A phenylalanine on one strand of the target, flanked by a tyrosine and valines, gave this site a hydrophobic patch. The target was a DUF1971 domain-containing protein from Sneathiella, and the binder was a nanobody. All structures and outcomes here were computed rather than measured, and real binding may differ.

Target sequence: MADPFQNLTKYSETPVFTEKSVPKSLQAAHSTKPGVWGKLCVLTGGLEFVLEAPVPVATFIQSGNHAVIEPTVRHHVQVTQPVTFKVEFYRG

Starting nanobody: QVQLVESGGGLVQPGGRLRLSCAASGFSSEIANSQWYRQSPGTERELVAAIFTDFGLEDYGDSVKGRFTISRDNAKTTVYLEMNSLKPEDTATYYCSAAAAKDAYWGRGTQVTVSS

Here is the predicted structure of the unmutated complex.
């Protein structure tokens, strides 16, 4: 699988969130700005990453793995168990 | 070197107002994502307000929504927290947080005490 971040530069990140600190806005549909890629990194536990696409697609992301947020693609997270995670932001 | 310095805390009566500032220095670019947290002794640190510029979002903790406003200056080097209608339960140490490309940074905190 090609690494979509291979030729991008990380320029920002969120703080580490927990199941108690995750912002509500991230648990409702949202997207990054044009040209901005996100790498949602799960550090401990796990969460559901949901693409809003014409038919929603949910993927459970476990610790040590990440979800890819393509520019402008609407998504949200669902947090139903203990987790720590952050989002790293990249652009070209 | 990167630094975040909070100011504007103090003692205020219930119903009062404070404006906290978080001055950032040493960052190579504007600060896109920044947050205010607070913590009282014996409690977990909680999110108060956040700007997530890369998502085009602002977010607030339930207990402060409608009373607090997060903002930034035009140079994107200072983050503010306007605190209105303060209550005794808002008493806490308030921390600014921001991230650069490699690391997240925290200020040392500023104390807010709401008491008559």
């Amino acid at each position: 699988m090609a690494d979509p971040f291979q030729n991008l530069t990380k320029y920002s990140e969120t703080p580490v969130f927990t199941e108690k600190s995750v912002p509500k806005s991230l648990q409702a549909a949202h997207s990054t700005k044009p040209g901005v890629w996100g790498k949602l990194c799960v550090l401990t536990g796990g969460l559901e990453f949901v693409l809003e696409a014409p038919v929603p697609v949910a993927t459970f992301i476990q610790s040590g793995n990440h979800a890819v947020i393509e520019p402008t693609v609407r998504h949200h997270v669902q947090v139903t168990q203990p987790v720590t995670f952050k989002v790293e932001f990249y652009r070209g | 070197q990167v630094q975040l310095v909070e100011s504007g805390g103090g003692l205020v009566q219930p119903g009062g107002r404070l404006r906290l500032s978080c001055a950032a220095s040493g960052f190579s670019s504007e600060i896109a994502n920044s947050q205010w947290y607070r913590q009282s002794p014996g409690t977990e640190r909680e999110l108060v307000a956040a700007i997530f510029t890369d998502f085009g979002l602002e977010d607030y903790g339930d207990s402060v929504k409608g009373r607090f406003t997060i903002s930034r200056d035009n140079a994107k080097t200072t983050v503010y927290l306007e605190m209105n209608s303060l209550k005794p339960e808002d008493t806490a140490t308030y921390y600014c947080s921001a991230a650069a490309a490699k690391d997240a940074y925290w200020g040392r905190g500023t104390q807010v005490t709401v008491s008559s």

Numbering is sequential along each chain, not by an antibody scheme. That phenylalanine, target Phe89, initially met Asp54 and Phe55 of the binder's CDR2 loop.

## Step 1: L57N+S97L

The modeled complex suggested that L57N+S97L loosened binding relative to the starting baseline. Binder Leu57 had rested against target Ser25 and His30, while Ser97 in CDR3 grazed target Pro15. The variant could not be placed reliably, so neither edit could be singled out.

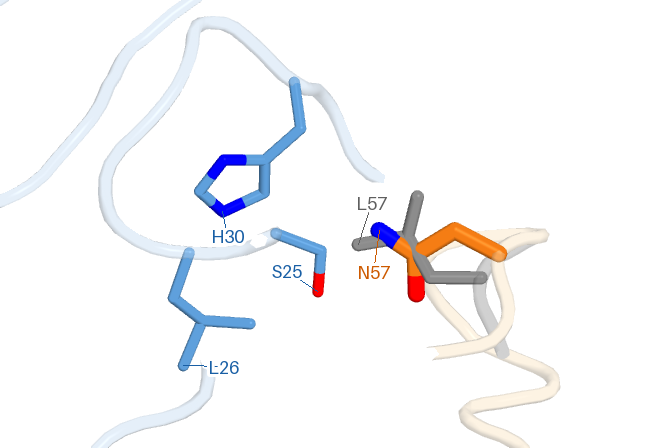
L57N beside target Ser25, Leu26 and His30, with the old side chain gray, the new one orange and target residues blue. Each close-up shows one of several predicted models, with close polar atoms joined by dashes; a bond that most other predictions lack is treated as absent in the text.

## Step 2: F52Y+D54T

Next came F52Y+D54T, which hurt predicted binding badly. Binder Phe52 had covered target Thr14, Phe17 and Pro23, and binder Asp54 had hydrogen-bonded to target Tyr11. An added hydroxyl or a branched threonine may have fitted poorly, but no dependable complex emerged to show it.

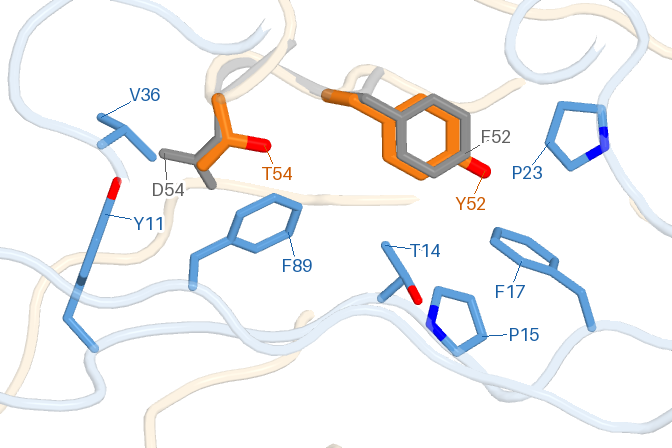
F52Y and D54T near target Tyr11, Phe17, Pro23 and Phe89.

## Step 3: A99Y

With A99Y in the binder, affinity was expected to rise. In CDR3, Ala99 had touched target Glu13; tyrosine lay against target Thr14 and Pro15 instead. Aromatic rings pair well with proline, which probably outweighed a lost hydrogen bond from binder Asp59 to the target Lys24 backbone. This became the baseline.

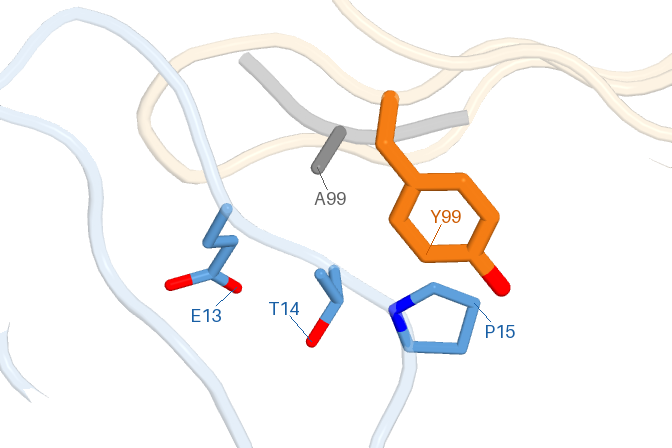
A99Y with target Glu13, Thr14 and Pro15.

## Step 4: E58K+A101G

The takeaway for E58K+A101G was that predicted binding deteriorated. Binder position 58 only brushed target Ser25 with either charge. In CDR3, Ala101 had made backbone hydrogen bonds to target Lys10 and Tyr11, which glycine lost, perhaps through greater flexibility. Neither edit was kept.

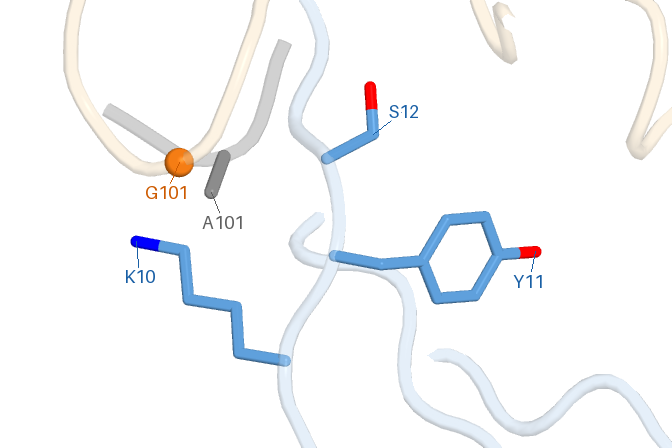
A101G beside target Lys10, Tyr11 and Ser12.

## Step 5: D54H+G56N+L57A

Modeled binding strength for D54H+G56N+L57A seemed higher than for the baseline. Binder His54 preserved hydrogen bonds to target Tyr11 and Lys33 and added one to Ser12. Binder Asn56 bonded to target Ser31, where glycine had made no steady contact, while binder Ala57 withdrew from target Ser25 and His30.

The new hydrogen bonds may have repaid that lost packing, though the edits were not separated. All three entered the baseline.

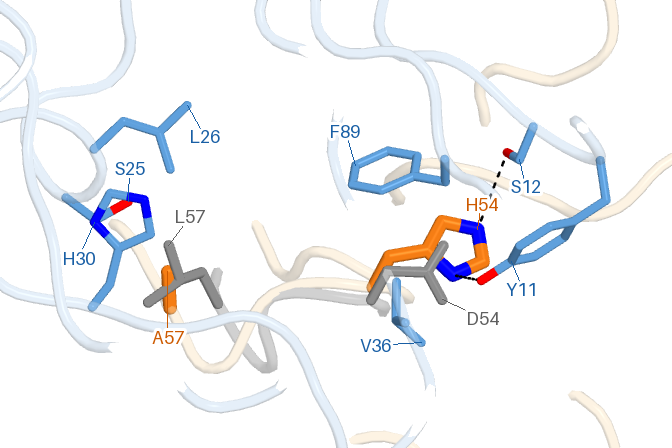
D54H and L57A among target Tyr11, Ser12, Ser25, His30 and Phe89.

## Step 6: A32V+F55Y+K102R

The model suggested that A32V+F55Y+K102R greatly loosened binding. Val32 in CDR1 gained contact with target Glu13 and Thr14, but binder Tyr55 lost target Val87. Arg102 in CDR3 formed a salt bridge with target Glu13 while approaching the like-charged Lys86. That repulsion, or a hydroxyl in the hydrophobic patch, could have outweighed the gains.

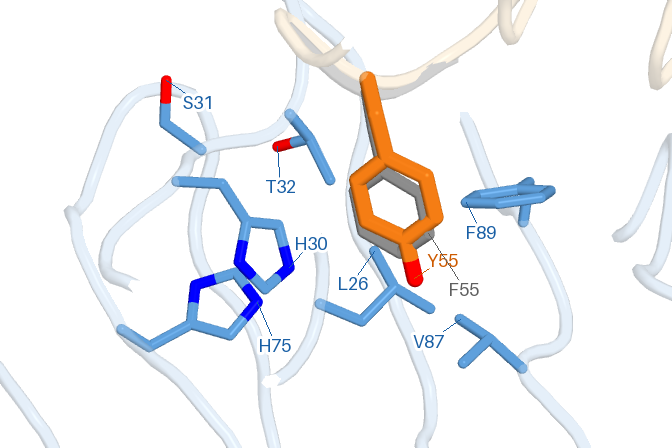
F55Y among target Leu26, His30, Val87 and Phe89.

## Step 7: F52H+F55Q+D59P

As for F52H+F55Q+D59P, it severely hurt predicted binding, and the variant's placement was uncertain. Both binder phenylalanines became polar opposite largely nonpolar surfaces. Proline also removed the binder's Asp59 carboxylate, which had hydrogen-bonded to target Lys24 and Ser25. Any of these could have contributed.

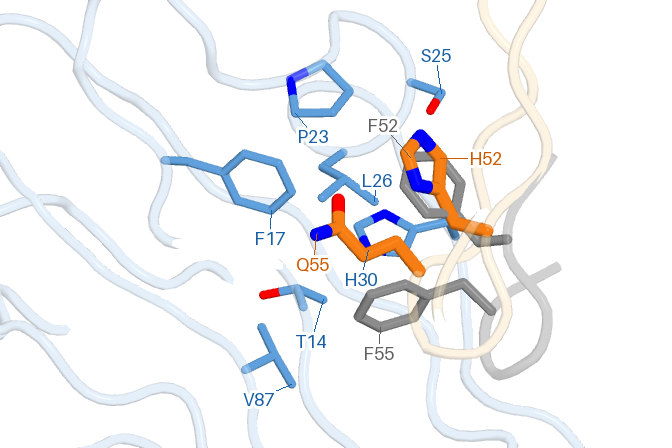
F52H and F55Q overlaid on the baseline pose, near target Phe17, Pro23, Leu26 and Val87.

## Step 8: A32G

Once the binder carried A32G, its expected affinity fell. Both alanine and glycine merely skimmed the target around Ser12 and Glu13, so the contacts did not explain the loss. Glycine may have made CDR1 less ordered.

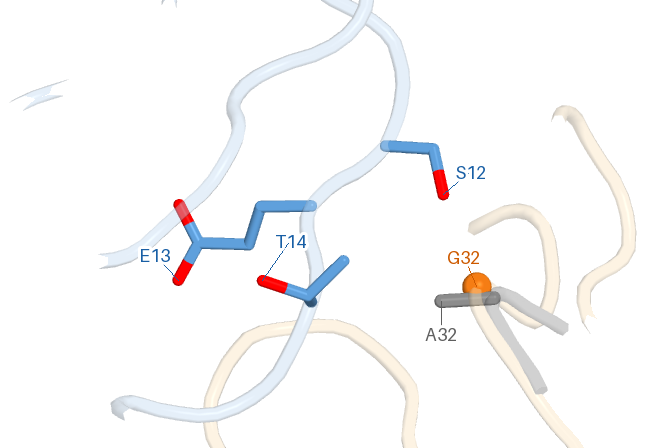
A32G beside target Ser12, Glu13 and Thr14.

## Step 9: E30Q+E58T

For E30Q+E58T, the upshot was that computed binding improved. Gln30 in CDR1 stayed against target Tyr11 but gave up glutamate's salt bridge to target Arg91. Binder position 58 remained at the fringe, near target Ser25. The contacts offered no clear reason for the gain. Both edits joined the baseline.

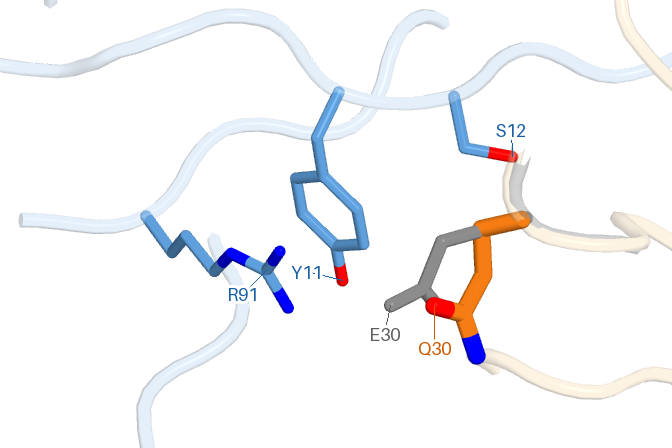
E30Q with target Tyr11, Ser12 and Arg91.

## Step 10: D59Q

Predicted binding for D59Q appeared far weaker than for the baseline. Glutamine retained the hydrogen bonds to target Lys24 and Ser25, yet binder Phe52 lost target Phe17 and Leu26. These hydrogen bonds sat at the start of a target helix, where exposed backbone amides favor a negative charge. A longer, neutral side chain probably suited that spot less well.

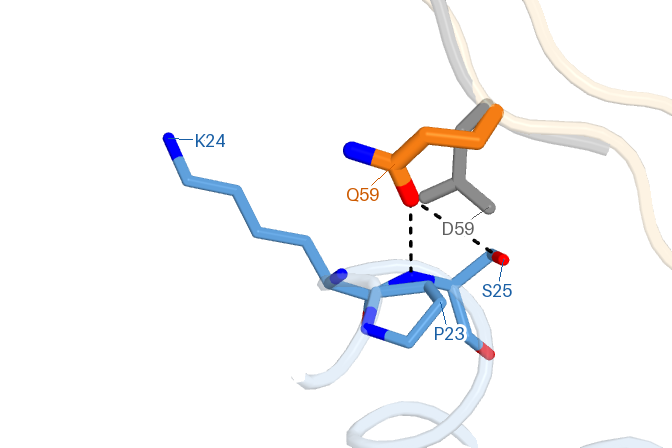
D59Q beside target Pro23, Lys24 and Ser25.

## Step 11: A32P+F55W

The modeled complex indicated that A32P+F55W loosened binding sharply. Binder Trp55 reached target Thr14 and hydrogen-bonded to Ser25, but lost Ile69 and Val87, and the nanobody shifted. The larger ring may not have fitted. Binder Pro32 hardly met the target, though it could have altered CDR1.

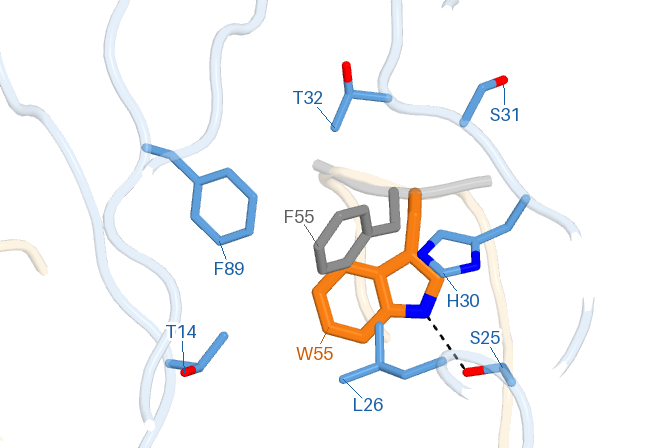
F55W among target Thr14, Ser25, Leu26, His30 and Phe89.

## Step 12: F55N+Y99I

Next was F55N+Y99I, which did great harm to predicted binding. The binder gave up the ring that had filled the hydrophobic patch and the one covering target Thr14 and Pro15. Lost packing was a plausible cause, but no trustworthy arrangement was available to inspect.

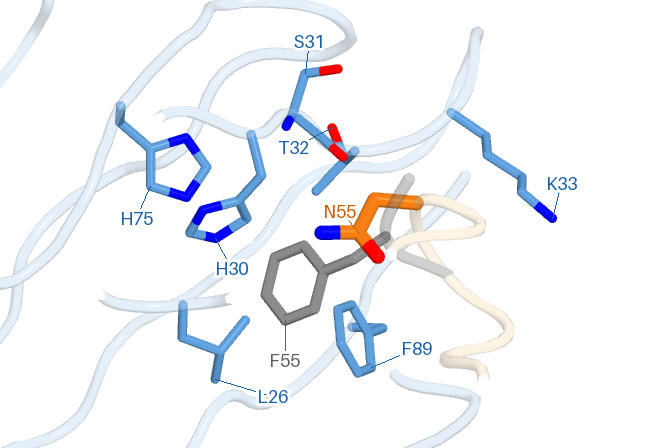
F55N overlaid on the baseline pose, near target Leu26, His30, Thr32 and Phe89.

## Step 13: F52V+H54F+D59G

With F52V+H54F+D59G, the binder's affinity was expected to fall steeply. Valine offered less surface to target Phe17, Pro23 and Leu26, while phenylalanine and glycine lacked the polar groups of binder His54 and Asp59. The new contacts could not be established.

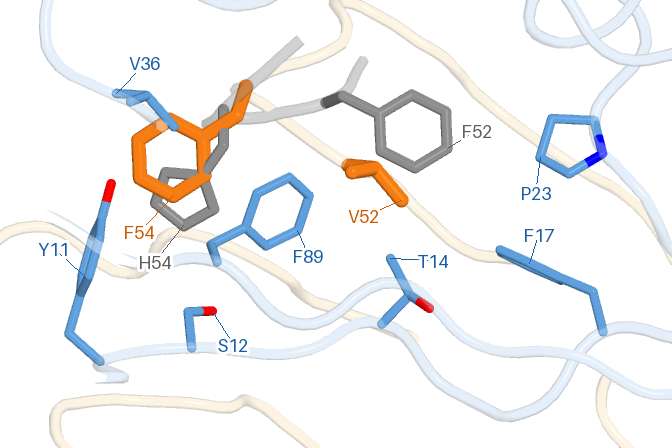
F52V and H54F near target Tyr11, Ser12, Phe17 and Pro23.

## Step 14: A32Q+H54G+Y99N

The takeaway for A32Q+H54G+Y99N was a large deterioration in modeled binding. Binder Gln32 gained a hydrogen bond to the target Glu13 backbone. However, binder Gly54 kept only its backbone bond to target Lys33, and binder Asn99 lost target Thr14. New contacts apparently could not replace the missing rings.

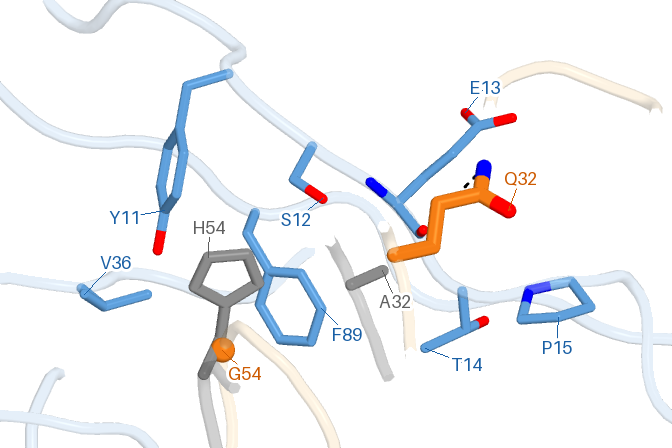
A32Q and H54G with target Tyr11, Ser12, Glu13 and Phe89.

## Step 15: Y99R

Computed binding strength for Y99R seemed far below the baseline's. Arginine still met target Pro15 but lost Thr14, and binder Lys102 parted from target Glu13. A flexible, charged chain was probably a poor substitute for a flat ring.

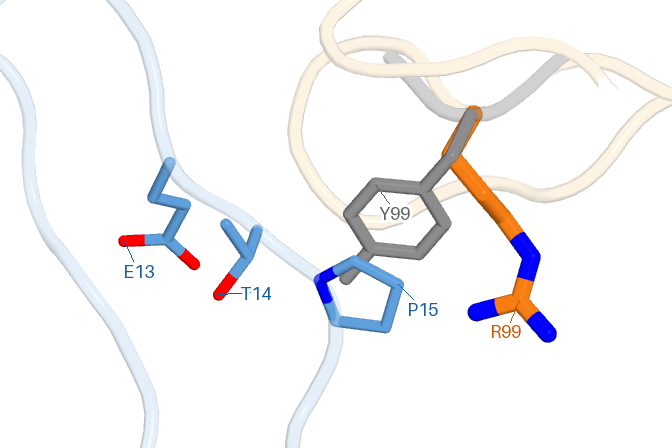
Y99R beside target Glu13, Thr14 and Pro15.

## Step 16: D59G

Modeling suggested that D59G left binding much looser. Glycine had no side chain to offer the helix start at target Lys24 and Ser25. Although the complex could not be modeled reliably, the result fitted an anchoring role for binder Asp59.

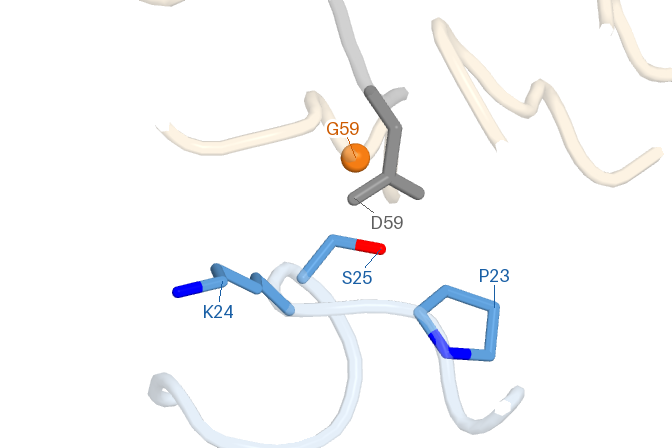
D59G with target Pro23, Lys24 and Ser25.

## Step 17: I31P+F52I+N56R

As for I31P+F52I+N56R, it hurt predicted binding heavily. Binder Ile31 had been peripheral, but Phe52 had lain against target Phe17, Pro23 and Leu26, and binder Asn56 had bonded to target Ser31. The CDR2 edits seemed likelier causes, though the variant's geometry remained unresolved.

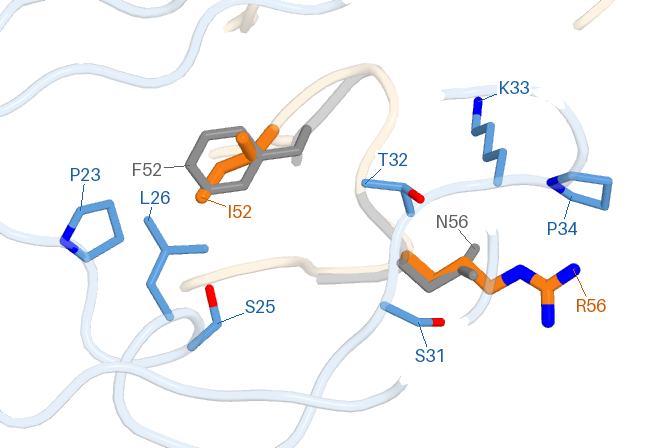
F52I and N56R near target Pro23, Leu26, Ser31 and Lys33.

## Step 18: Y99S

When the binder carried Y99S, its expected affinity dropped sharply. Serine touched target Pro15 but not Thr14. Binder Phe52 also lost target Phe17 and Leu26, and binder Phe55 lost target Ile69, suggesting that the small side chain left the nanobody less well seated.

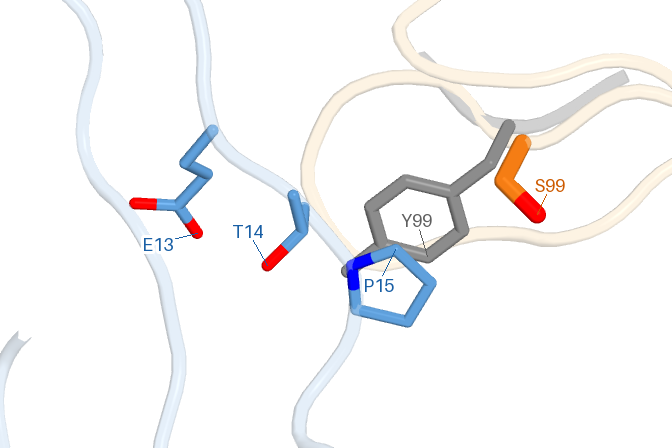
Y99S near target Glu13, Thr14 and Pro15.

## Step 19: F55Y

Predicted binding strength for F55Y looked far lower than for the baseline. Tyrosine kept target Leu26, His30, Thr32 and Phe89 but lost Ile69 and Val87, and binder Phe52 lost packing too. The hydroxyl probably kept the ring out of the nonpolar recess, which may also have mattered in step 6.

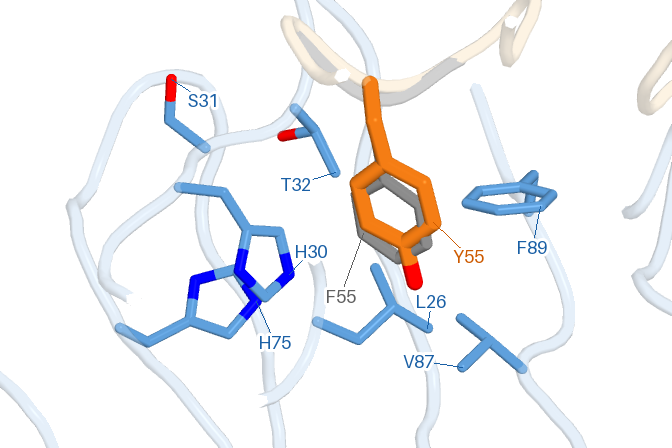
F55Y among target Leu26, His30, Thr32, Val87 and Phe89.

## What the predictions favored

The best design was the baseline from step 9, carrying E30Q+D54H+G56N+L57A+E58T+A99Y. It was predicted to bind far better than the starting nanobody, with a confidently modeled interface.

Final sequence: QVQLVESGGGLVQPGGRLRLSCAASGFSSQIANSQWYRQSPGTERELVAAIFTHFNATDYGDSVKGRFTISRDNAKTTVYLEMNSLKPEDTATYYCSAYAAKDAYWGRGTQVTVSS

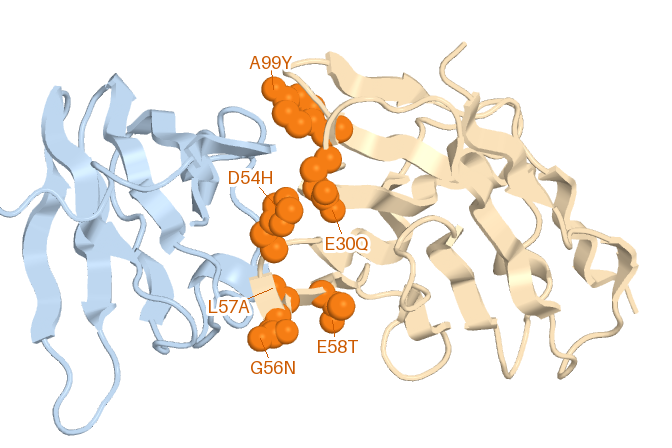
The whole final complex, with the target pale blue, the binder pale orange and side chains changed from the start as orange spheres.

CDR2 carried most of the interface. The predictions favored phenylalanine at binder position 55, against target Leu26, Ile69, Val87 and Phe89, and a short, acidic aspartate at 59, facing the start of the target helix. In CDR3, they favored tyrosine at 99 across target Thr14 and Pro15. Single edits supported each of these preferences.

Evidence for the binder's other main contacts came only from combined edits. These favored aromatic Phe52 against target Phe17 and Pro23, the polar ring of binder His54 beside target Tyr11 and Ser12, and hydrogen-bonding binder Asn56 at target Ser31.

On the binder, the predictions argued against polar or larger side chains at 55, glutamine or glycine at 59, loss of the ring at 99, and glycine at 32. They also disfavored the variants that gained a hydrogen bond or salt bridge while disturbing the aromatic packing.